# Minibinder substitutions against the Cytophagales UPF0301 protein EWM59_09385

Target sequence: MKAGKGKLLIAEPFLGDPNFERSVVLLCEHNAQGSFGLVLNQTTNLHLDDVIENVYGELPLFIGGPVEQNTLHFIHRLGNQIEGAVDIGNGIYWSGDFENIKTLINIGKVSEKDIRLFIGYSGWSAGQLADEMNRNSWIVSETDAHFIFDTPADQFWRAILKRMGGEYKVLSNYPTDPRLN

Starting binder, 75 residues: MSAELFSKLLTDFIRLQTGQLNPEEIEEKYKIYEDFINSEEGKEFFKKYGKDGFLERLAKKIVEELKKKVEEEKQ

Modelled complex:
């Protein structure tokens, strides 16, 4: 399967880059100039109201990647309720008017089941992702909003591989620490 | 220099949370990060690269969590 907008990049268990160990990346853009992605399963114990004023809800913050970690990004399943949101397929939306998001949070209409927020992002220059794919660094999978928002982050890498079945299901059983086999 | 130090702060925070860095290894470093946050150099960095105080609040919260984690491991 080829990489594409709205698809997942799933890290091979022995990728060797600590920024992406057992990571699952959602591609928000993918074109000839490069790619933009957000690591879905790098959690923090930080919350949105720790860093943004006038937000009255504890939404967890994730690390989307090492690039521009002075920026905040988000994906959601709110659709056209958020002006300017980019439809990346299968019920998943990227970005949009953040003041809309804050308003919905503050009136109790949005929770972590609806939105995920990220510090920084993951970027690939032209040809870079193709080179990594040729080295078998990534497994590509389809996804949807239901899977992304309803699967616990600490289970995400194993869950998507198990869902894919076959050899991927075997891969999902690899231990996190080989000394504890 | 300021960008490098902020990047190290966030990297150390991530590594601590993922078990790639233990609290003892960060104990001496968090004072360096705290001093940066309170310095004129740090304040100018946050003003230049942060919007509406976002980056400064992020950095302060991270240092707070590092200190908390170090203190918890001593108990």
């Amino acid at each position: 399967m080829k990489a594409g907008k709205g698809k997942l990049l799933i890290a091979e268990p022995f990728l060797g880059d600590p920024n992406f160990e057992r990571s699952v990346v959602l591609l928000c853009e993918h074109n000839a100039q490069g790619s933009f992605g957000l690591v879905l399963n790098q959690t923090t114990n930080l919350h949105l109201d720790d860093v943004i004023e006038n937000v009255y809800g504890e939404l967890p913050l994730f690390i989307g990647g090492p690039v521009e970690q002075n920026t905040l990004h988000f994906i959601h399943r709110l659709g056209n309720q958020i002006e300017g949101a980019v439809d990346i397929g299968n019920g998943i939306y990227w970005s949009g008017d953040f003041e809309n998001i804050k308003t919905l949070i503050n009136i109790g209409k949005v929770s972590e089941k609806d939105i995920r927020l990220f510090i920084g992002y993951s970027g690939w220059s032209a040809g870079q992702l193709a080179d990594e794919m040729n080295r078998n660094s990534w497994i590509v999978s389809e996804t949807d909003a239901h899977f992304i928002f309803d699967t616990p982050a600490d289970q995400f890498w194993r869950a998507i591989l198990k869902r894919m079945g076959g050899e991927y299901k075997v891969l999902s059983n690899y231990p996190t620490d080989p000394r504890l086999n | 220099m300021s960008a490098e130090l902020f990047s190290k702060l966030l990297t150390d925070f991530i590594r601590l949370q993922t078990g790639q860095l233990n609290p003892e290894e960060i104990e001496e470093k968090y004072k360096i990060y705290e001093d940066f946050i309170n310095s004129e150099e740090g304040k100018e960095f946050f003003k230049k690269y942060g919007k509406d105080g976002f980056l400064e609040r992020l950095a302060k919260k991270i240092v707070e969590e590092l200190k908390k984690k170090v203190e918890e491991e001593k108990q």

The site lay mostly on target loops and mixed hydrophobic side chains with polar and acidic ones. Binder helix 1 rested against target Thr44, Leu46, Ile63 and Gln69, and helix 3 reached target Asn70. Binder helix 4 covered target Val51, Ile52 and Ile119 and formed salt bridges to target Asp50 and Glu53.

All structures and binding effects here are model predictions, and experiments might show something different. Each design was made from, and compared with, the best one so far, called the reference. Residues belong to the binder unless marked as the target's.

## The aromatic residues around target Asn70

In the Phe54→Trp design, predicted recognition of the target was improved over the starting binder. Phe54, on helix 4, had packed against target Val51, Ile52 and Asn70. Tryptophan kept these partners and extended to target Thr71 and Leu72, suggesting that the larger indole covered surface the phenyl ring could not reach. Elsewhere, Tyr49 gained packing against target Asn70, and Ile62 against target Leu46. This design became the reference.

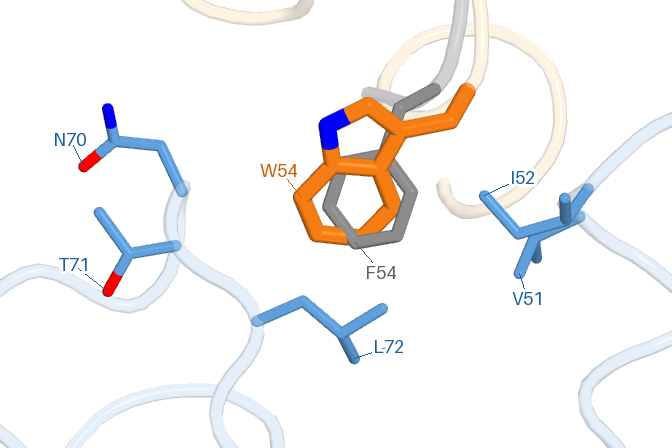
Phe54→Trp beside target Val51, Ile52, Asn70, Thr71 and Leu72, with the old side chain gray, the new one orange and the target residues blue. Each close-up shows one of several predicted models, with close polar atoms joined by dashes; the text follows the consensus of the predictions, so the two can differ.

Glu40→Pro + Phe45→Tyr could be thought of as an upgrade to predicted binding. Both positions lay in helix 3, and position 40 made no lasting target contact with either residue. Phe45 had made none either, but tyrosine packed against target Asn70 and hydrogen-bonded to it, while Ile14 lost contact with target Gln42. A hydroxyl suits an asparagine partner and plausibly explained the gain, although the proline's effect was not separated from it. Both substitutions were kept.

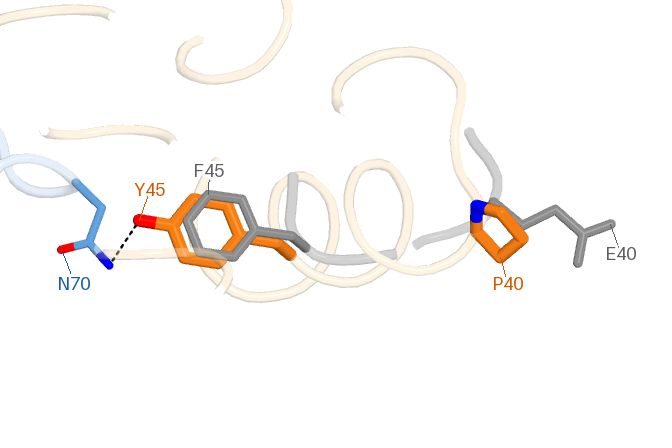
Phe45→Tyr and Glu40→Pro, shown with target Asn70.

## The region of target Leu46 and Asp50, and the periphery

What Gln20→Glu + Tyr49→Ser + Lys61→Gln produced was weaker predicted binding. Lys61, on helix 4, had lain against target Leu46 and Asp50 and formed a salt bridge with the aspartate, whereas neutral glutamine only grazed the leucine. Ser49, in helix 3, kept the packing on target Asn70 and added a hydrogen bond, but Tyr45 lost its own bond to that residue. Loop position 20 gave up a faint contact with target Arg179, and Gln17 exchanged hydrogen bonds to the backbone of target Thr43 and Asn45 for bonding to that of target Thr44. The missing charge pair was one likely cost, and the reference stood.

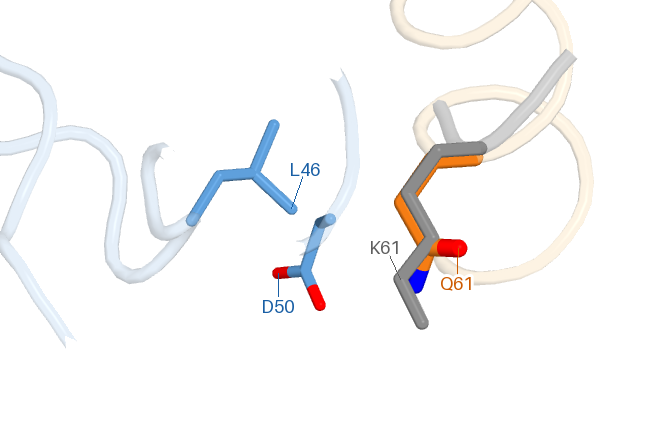
Lys61→Gln beside target Leu46 and Asp50.

In the Phe6→Leu + Gln20→Ile + Lys61→Asn design, the modelled hold on the target was weaker than in the reference. Asn61 hydrogen-bonded to the backbone of target Asp50, but this short, uncharged side chain lost lysine's packing and salt bridge. In helix 1, position 6 shifted from target Gln69 to Asn70, and Leu10 left target Ile63. Ile20 found no steady partner. Suspicion again fell on removing Lys61, though it was not changed alone. Nothing was kept.

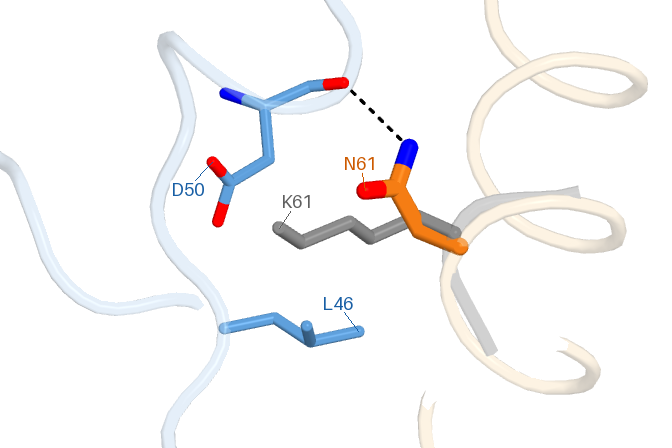
Lys61→Asn beside target Leu46 and Asp50.

Of the reference and the Leu5→Ile + Phe13→Leu + Tyr45→Phe design, the better predicted binder was the reference, which was retained. Without the hydroxyl, position 45 lost both its hydrogen bond and its packing with target Asn70, the most likely source of the decline. In helix 1, Leu13 kept phenylalanine's contact with target Leu46 and added target Thr44, while position 5 stayed off the interface. Leu10 moved from target Ile63 to Ile119.

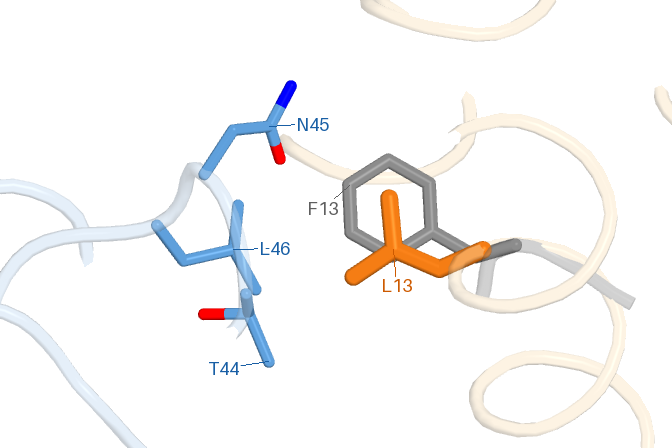
Phe13→Leu beside target Thr44, Asn45 and Leu46.

In the Gln20→Glu + Gly42→Ala + Glu65→Leu design, computed recognition of the target was better than in the reference. The contacts did not explain this. Position 20 lost its light touch on target Arg179, position 42 had no steady partner before or after, and Leu65 only brushed target Leu46, where the reference's glutamate had held no stable contact. Gln17 even lost its hydrogen bonds to the target backbone. Alanine favors helices more than glycine does and may have steadied helix 3. All three substitutions were carried forward.

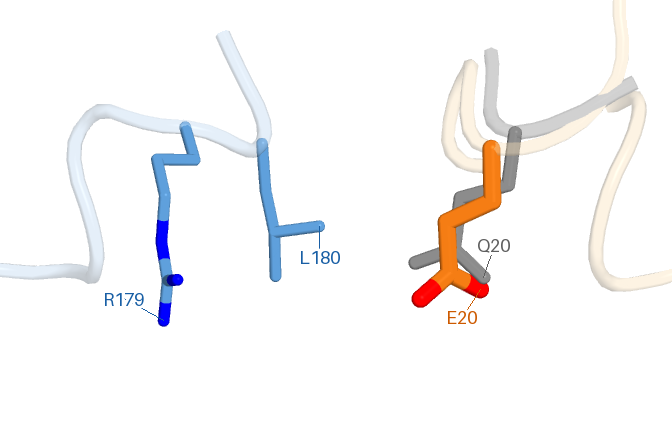
Gln20→Glu near target Arg179 and Leu180.

## Helices 1 and 4 against target Ile63, Val51 and Glu53

Ile14→Thr + Tyr45→Phe + Lys61→Phe amounted to a large downgrade in predicted binding and was discarded. The binder could not be placed reliably, so only the old contacts offered clues. Ile14 had packed against target Thr44 and Ile63, Tyr45 had hydrogen-bonded to target Asn70, and Lys61 had paired with target Asp50. Shrinking a hydrophobic side chain while removing a hydroxyl and a charge probably loosened three helices from the target at once.

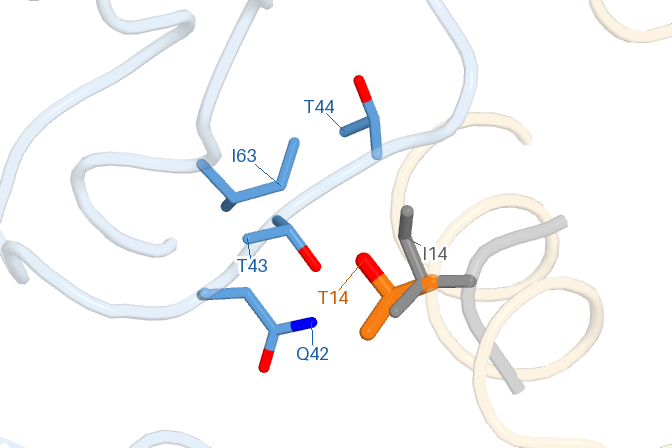
Ile14→Thr laid onto the reference pose, beside target Gln42, Thr43, Thr44 and Ile63.

What Ile14→Phe + Leu58→Arg produced was far weaker modelled binding, again without a trustworthy pose. Leu58 had sat against target Val51 and Ile119, a nonpolar patch ill suited to arginine's charge. A rigid phenyl ring may also have fitted poorly where Ile14 had met target Thr44 and Ile63. Either could have been responsible, and neither was kept.

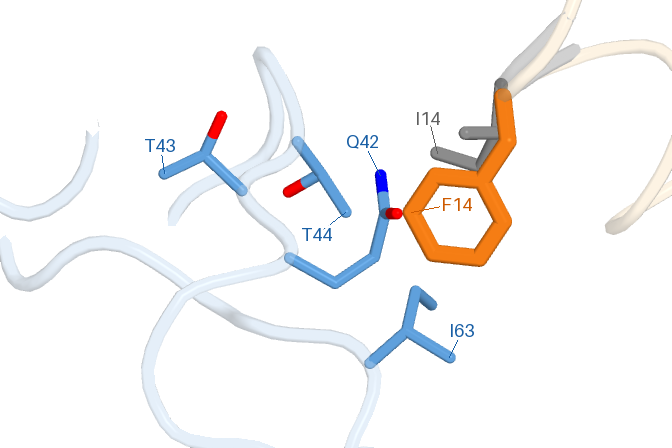
Ile14→Phe laid onto the reference pose, beside target Gln42, Thr43, Thr44 and Ile63.

In the Arg57→Ile + Leu65→Gln design, the predicted association with the target was weaker than in the reference. Arg57 had packed against target Val51 and Glu53, hydrogen-bonding to the valine's backbone and forming a salt bridge with the glutamate. Isoleucine retained only the valine packing. Trp54 also lost target Val51, and Lys61 lost its salt bridge. Since Gln65 grazed target Leu46 just as leucine had, the missing arginine seemed the likelier cause. The reference stayed.

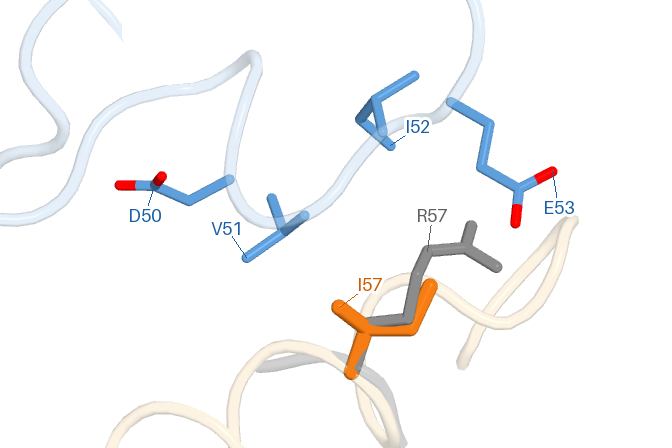
Arg57→Ile beside target Asp50, Val51, Ile52 and Glu53.

Between the reference and the Phe13→Leu + Ile14→Asn + Arg57→Lys design, the better computed binder was the reference. Lys57 preserved the packing and the salt bridge to target Glu53, but not the hydrogen bond to the backbone of target Val51. Polar Asn14 gave up target Thr44 and Ile63 and only skimmed target Gln42. These losses apparently outweighed the new packing of Leu13 on target Thr44 and of Lys61 on target Leu46. The design was dropped.

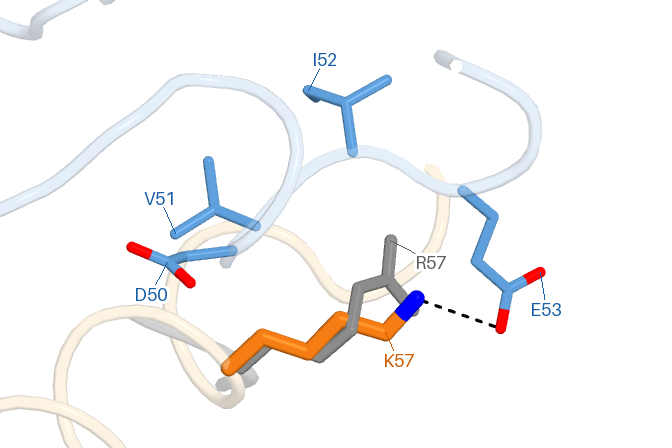
Arg57→Lys beside target Asp50, Val51, Ile52 and Glu53.

## Helix 1 along the target loops

In the Met1→Ser + Phe6→Leu + Phe13→Leu design, predicted recognition of the target was improved over the reference. Position 1 had no steady contact with either residue. Position 6 moved from target Gln69 to Asn70, and position 13 added target Thr44 to its contact with target Leu46. Gln17 regained its hydrogen bonds to the backbone of target Thr43 and Asn45, Leu10 traded target Ile63 for Ile119, and Ile14 left target Thr44. The smaller side chains may have let helix 1 settle more favorably. This design became the reference.

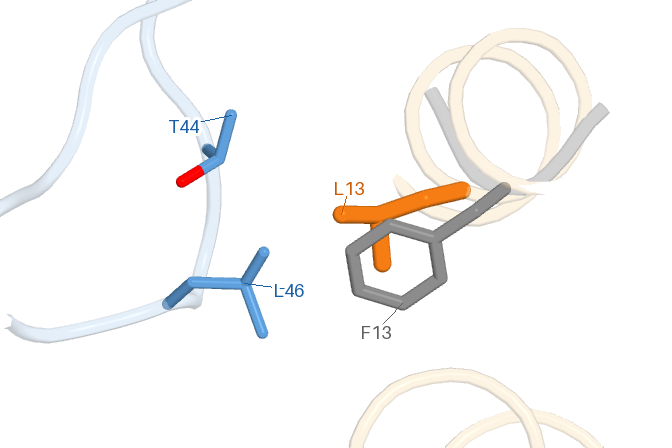
Phe13→Leu beside target Thr44 and Leu46.

Leu5→Arg + Leu6→Phe + Pro40→Glu could be regarded as roughly neutral for predicted binding. Positions 5 and 40 stayed clear of the target. Position 6 returned from target Asn70 to Gln69, and Leu58 picked up target Leu46. The combined result could not distinguish harmless changes from offsetting ones, and the reference was retained.

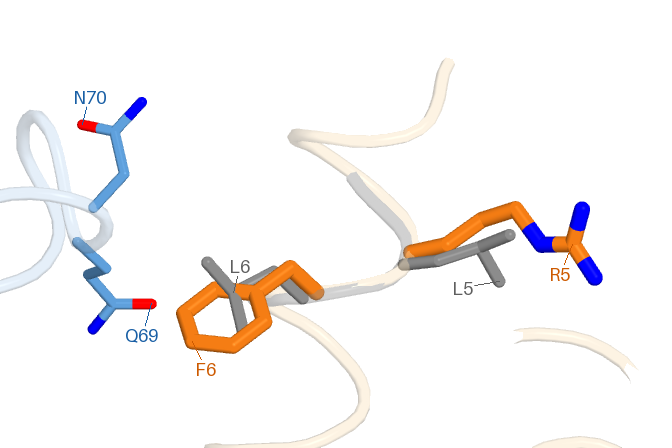
Leu6→Phe and Leu5→Arg, shown with target Gln69 and Asn70.

What Leu5→Thr produced was essentially unaltered modelled binding. Neither side chain engaged the target steadily, which probably explained why a smaller, more polar residue was tolerated. Leu5 was kept.

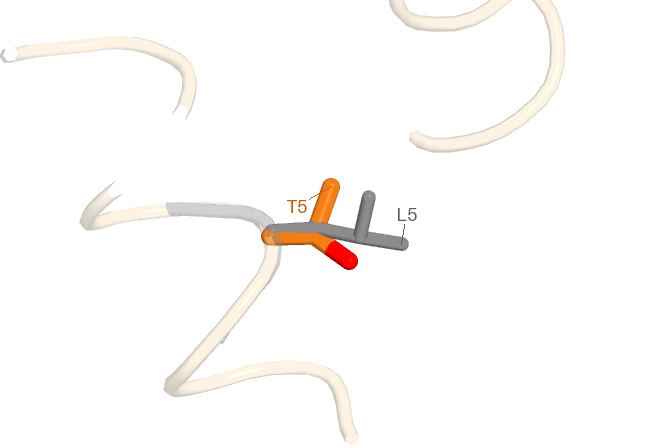
Leu5→Thr, with no target residue near enough to be drawn.

In the Leu6→Phe design, the predicted hold on the target was weaker than in the reference. Phenylalanine again lay against target Gln69 instead of Asn70. Packing was added elsewhere, with Leu10, Ile14 and Leu58 reaching target Ile63, Thr44 and Leu46 respectively, yet it did not compensate. This single substitution isolated a preference for leucine, perhaps for its fit against target Asn70, and suggested that Arg5 or Glu40 had offset the cost earlier. Leu6 stayed.

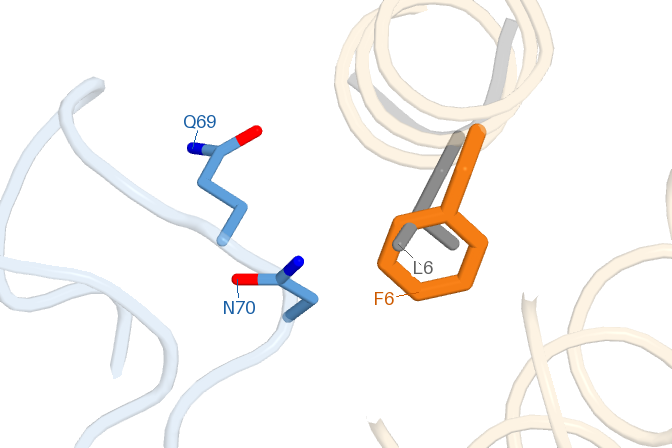
Leu6→Phe beside target Gln69 and Asn70.

Of the reference and the Leu10→Asp + Gln17→Ala + Lys61→Glu design, the better predicted binder was the reference, by a wide margin. No reliable pose emerged. In the old arrangement, Asp10 would have put a charge where leucine met target Gln69 and Ile119. Ala17 could not have made glutamine's hydrogen bonds to the target backbone, and Glu61 would have faced the like charge of target Asp50. Any of these could have contributed, and none was kept.

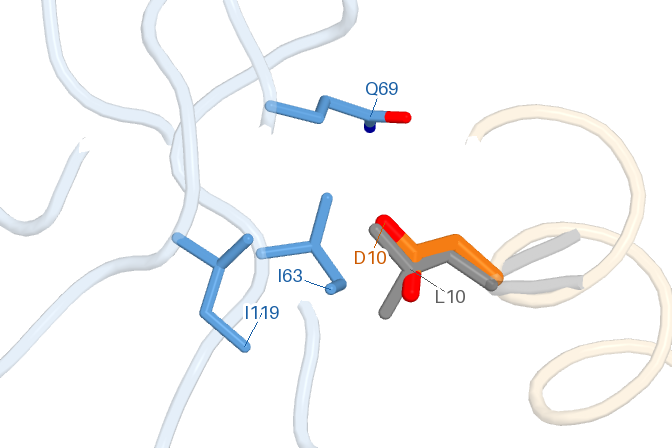
Leu10→Asp laid onto the reference pose, beside target Ile63, Gln69 and Ile119.

## The whole interface

The best design overall carried Met1→Ser + Phe6→Leu + Phe13→Leu + Gln20→Glu + Glu40→Pro + Gly42→Ala + Phe45→Tyr + Phe54→Trp + Glu65→Leu. It was predicted to bind far better than the starting binder, with a confidently modelled interface.

Final sequence: SSAELLSKLLTDLIRLQTGELNPEEIEEKYKIYEDFINSPEAKEYFKKYGKDGWLERLAKKIVELLKKKVEEEKQ

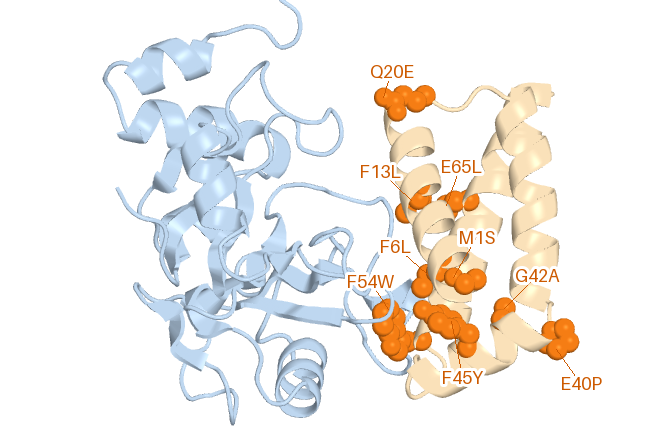
The final complex, with the target pale blue, the binder pale orange and the side chains that differ from the start as orange spheres.

The predictions favored a binder that surrounded target Asn70 and covered the nearby hydrophobic surface. Large, aromatic Trp54 and aliphatic Leu6 had the clearest support, since each was compared with phenylalanine alone. Combined substitutions pointed to a hydrogen-bonding tyrosine at 45 and aliphatic side chains at 10, 14 and 58. They also favored Gln17 against the target backbone, and positive Arg57 and Lys61 opposite target Glu53 and Asp50. Leucine fitted at 13, though its own contribution remained unresolved, and position 5 tolerated change.

The predictions argued against designs that put polar or charged residues at 10, 14 or 58, removed the Tyr45 hydroxyl, or gave up either salt bridge.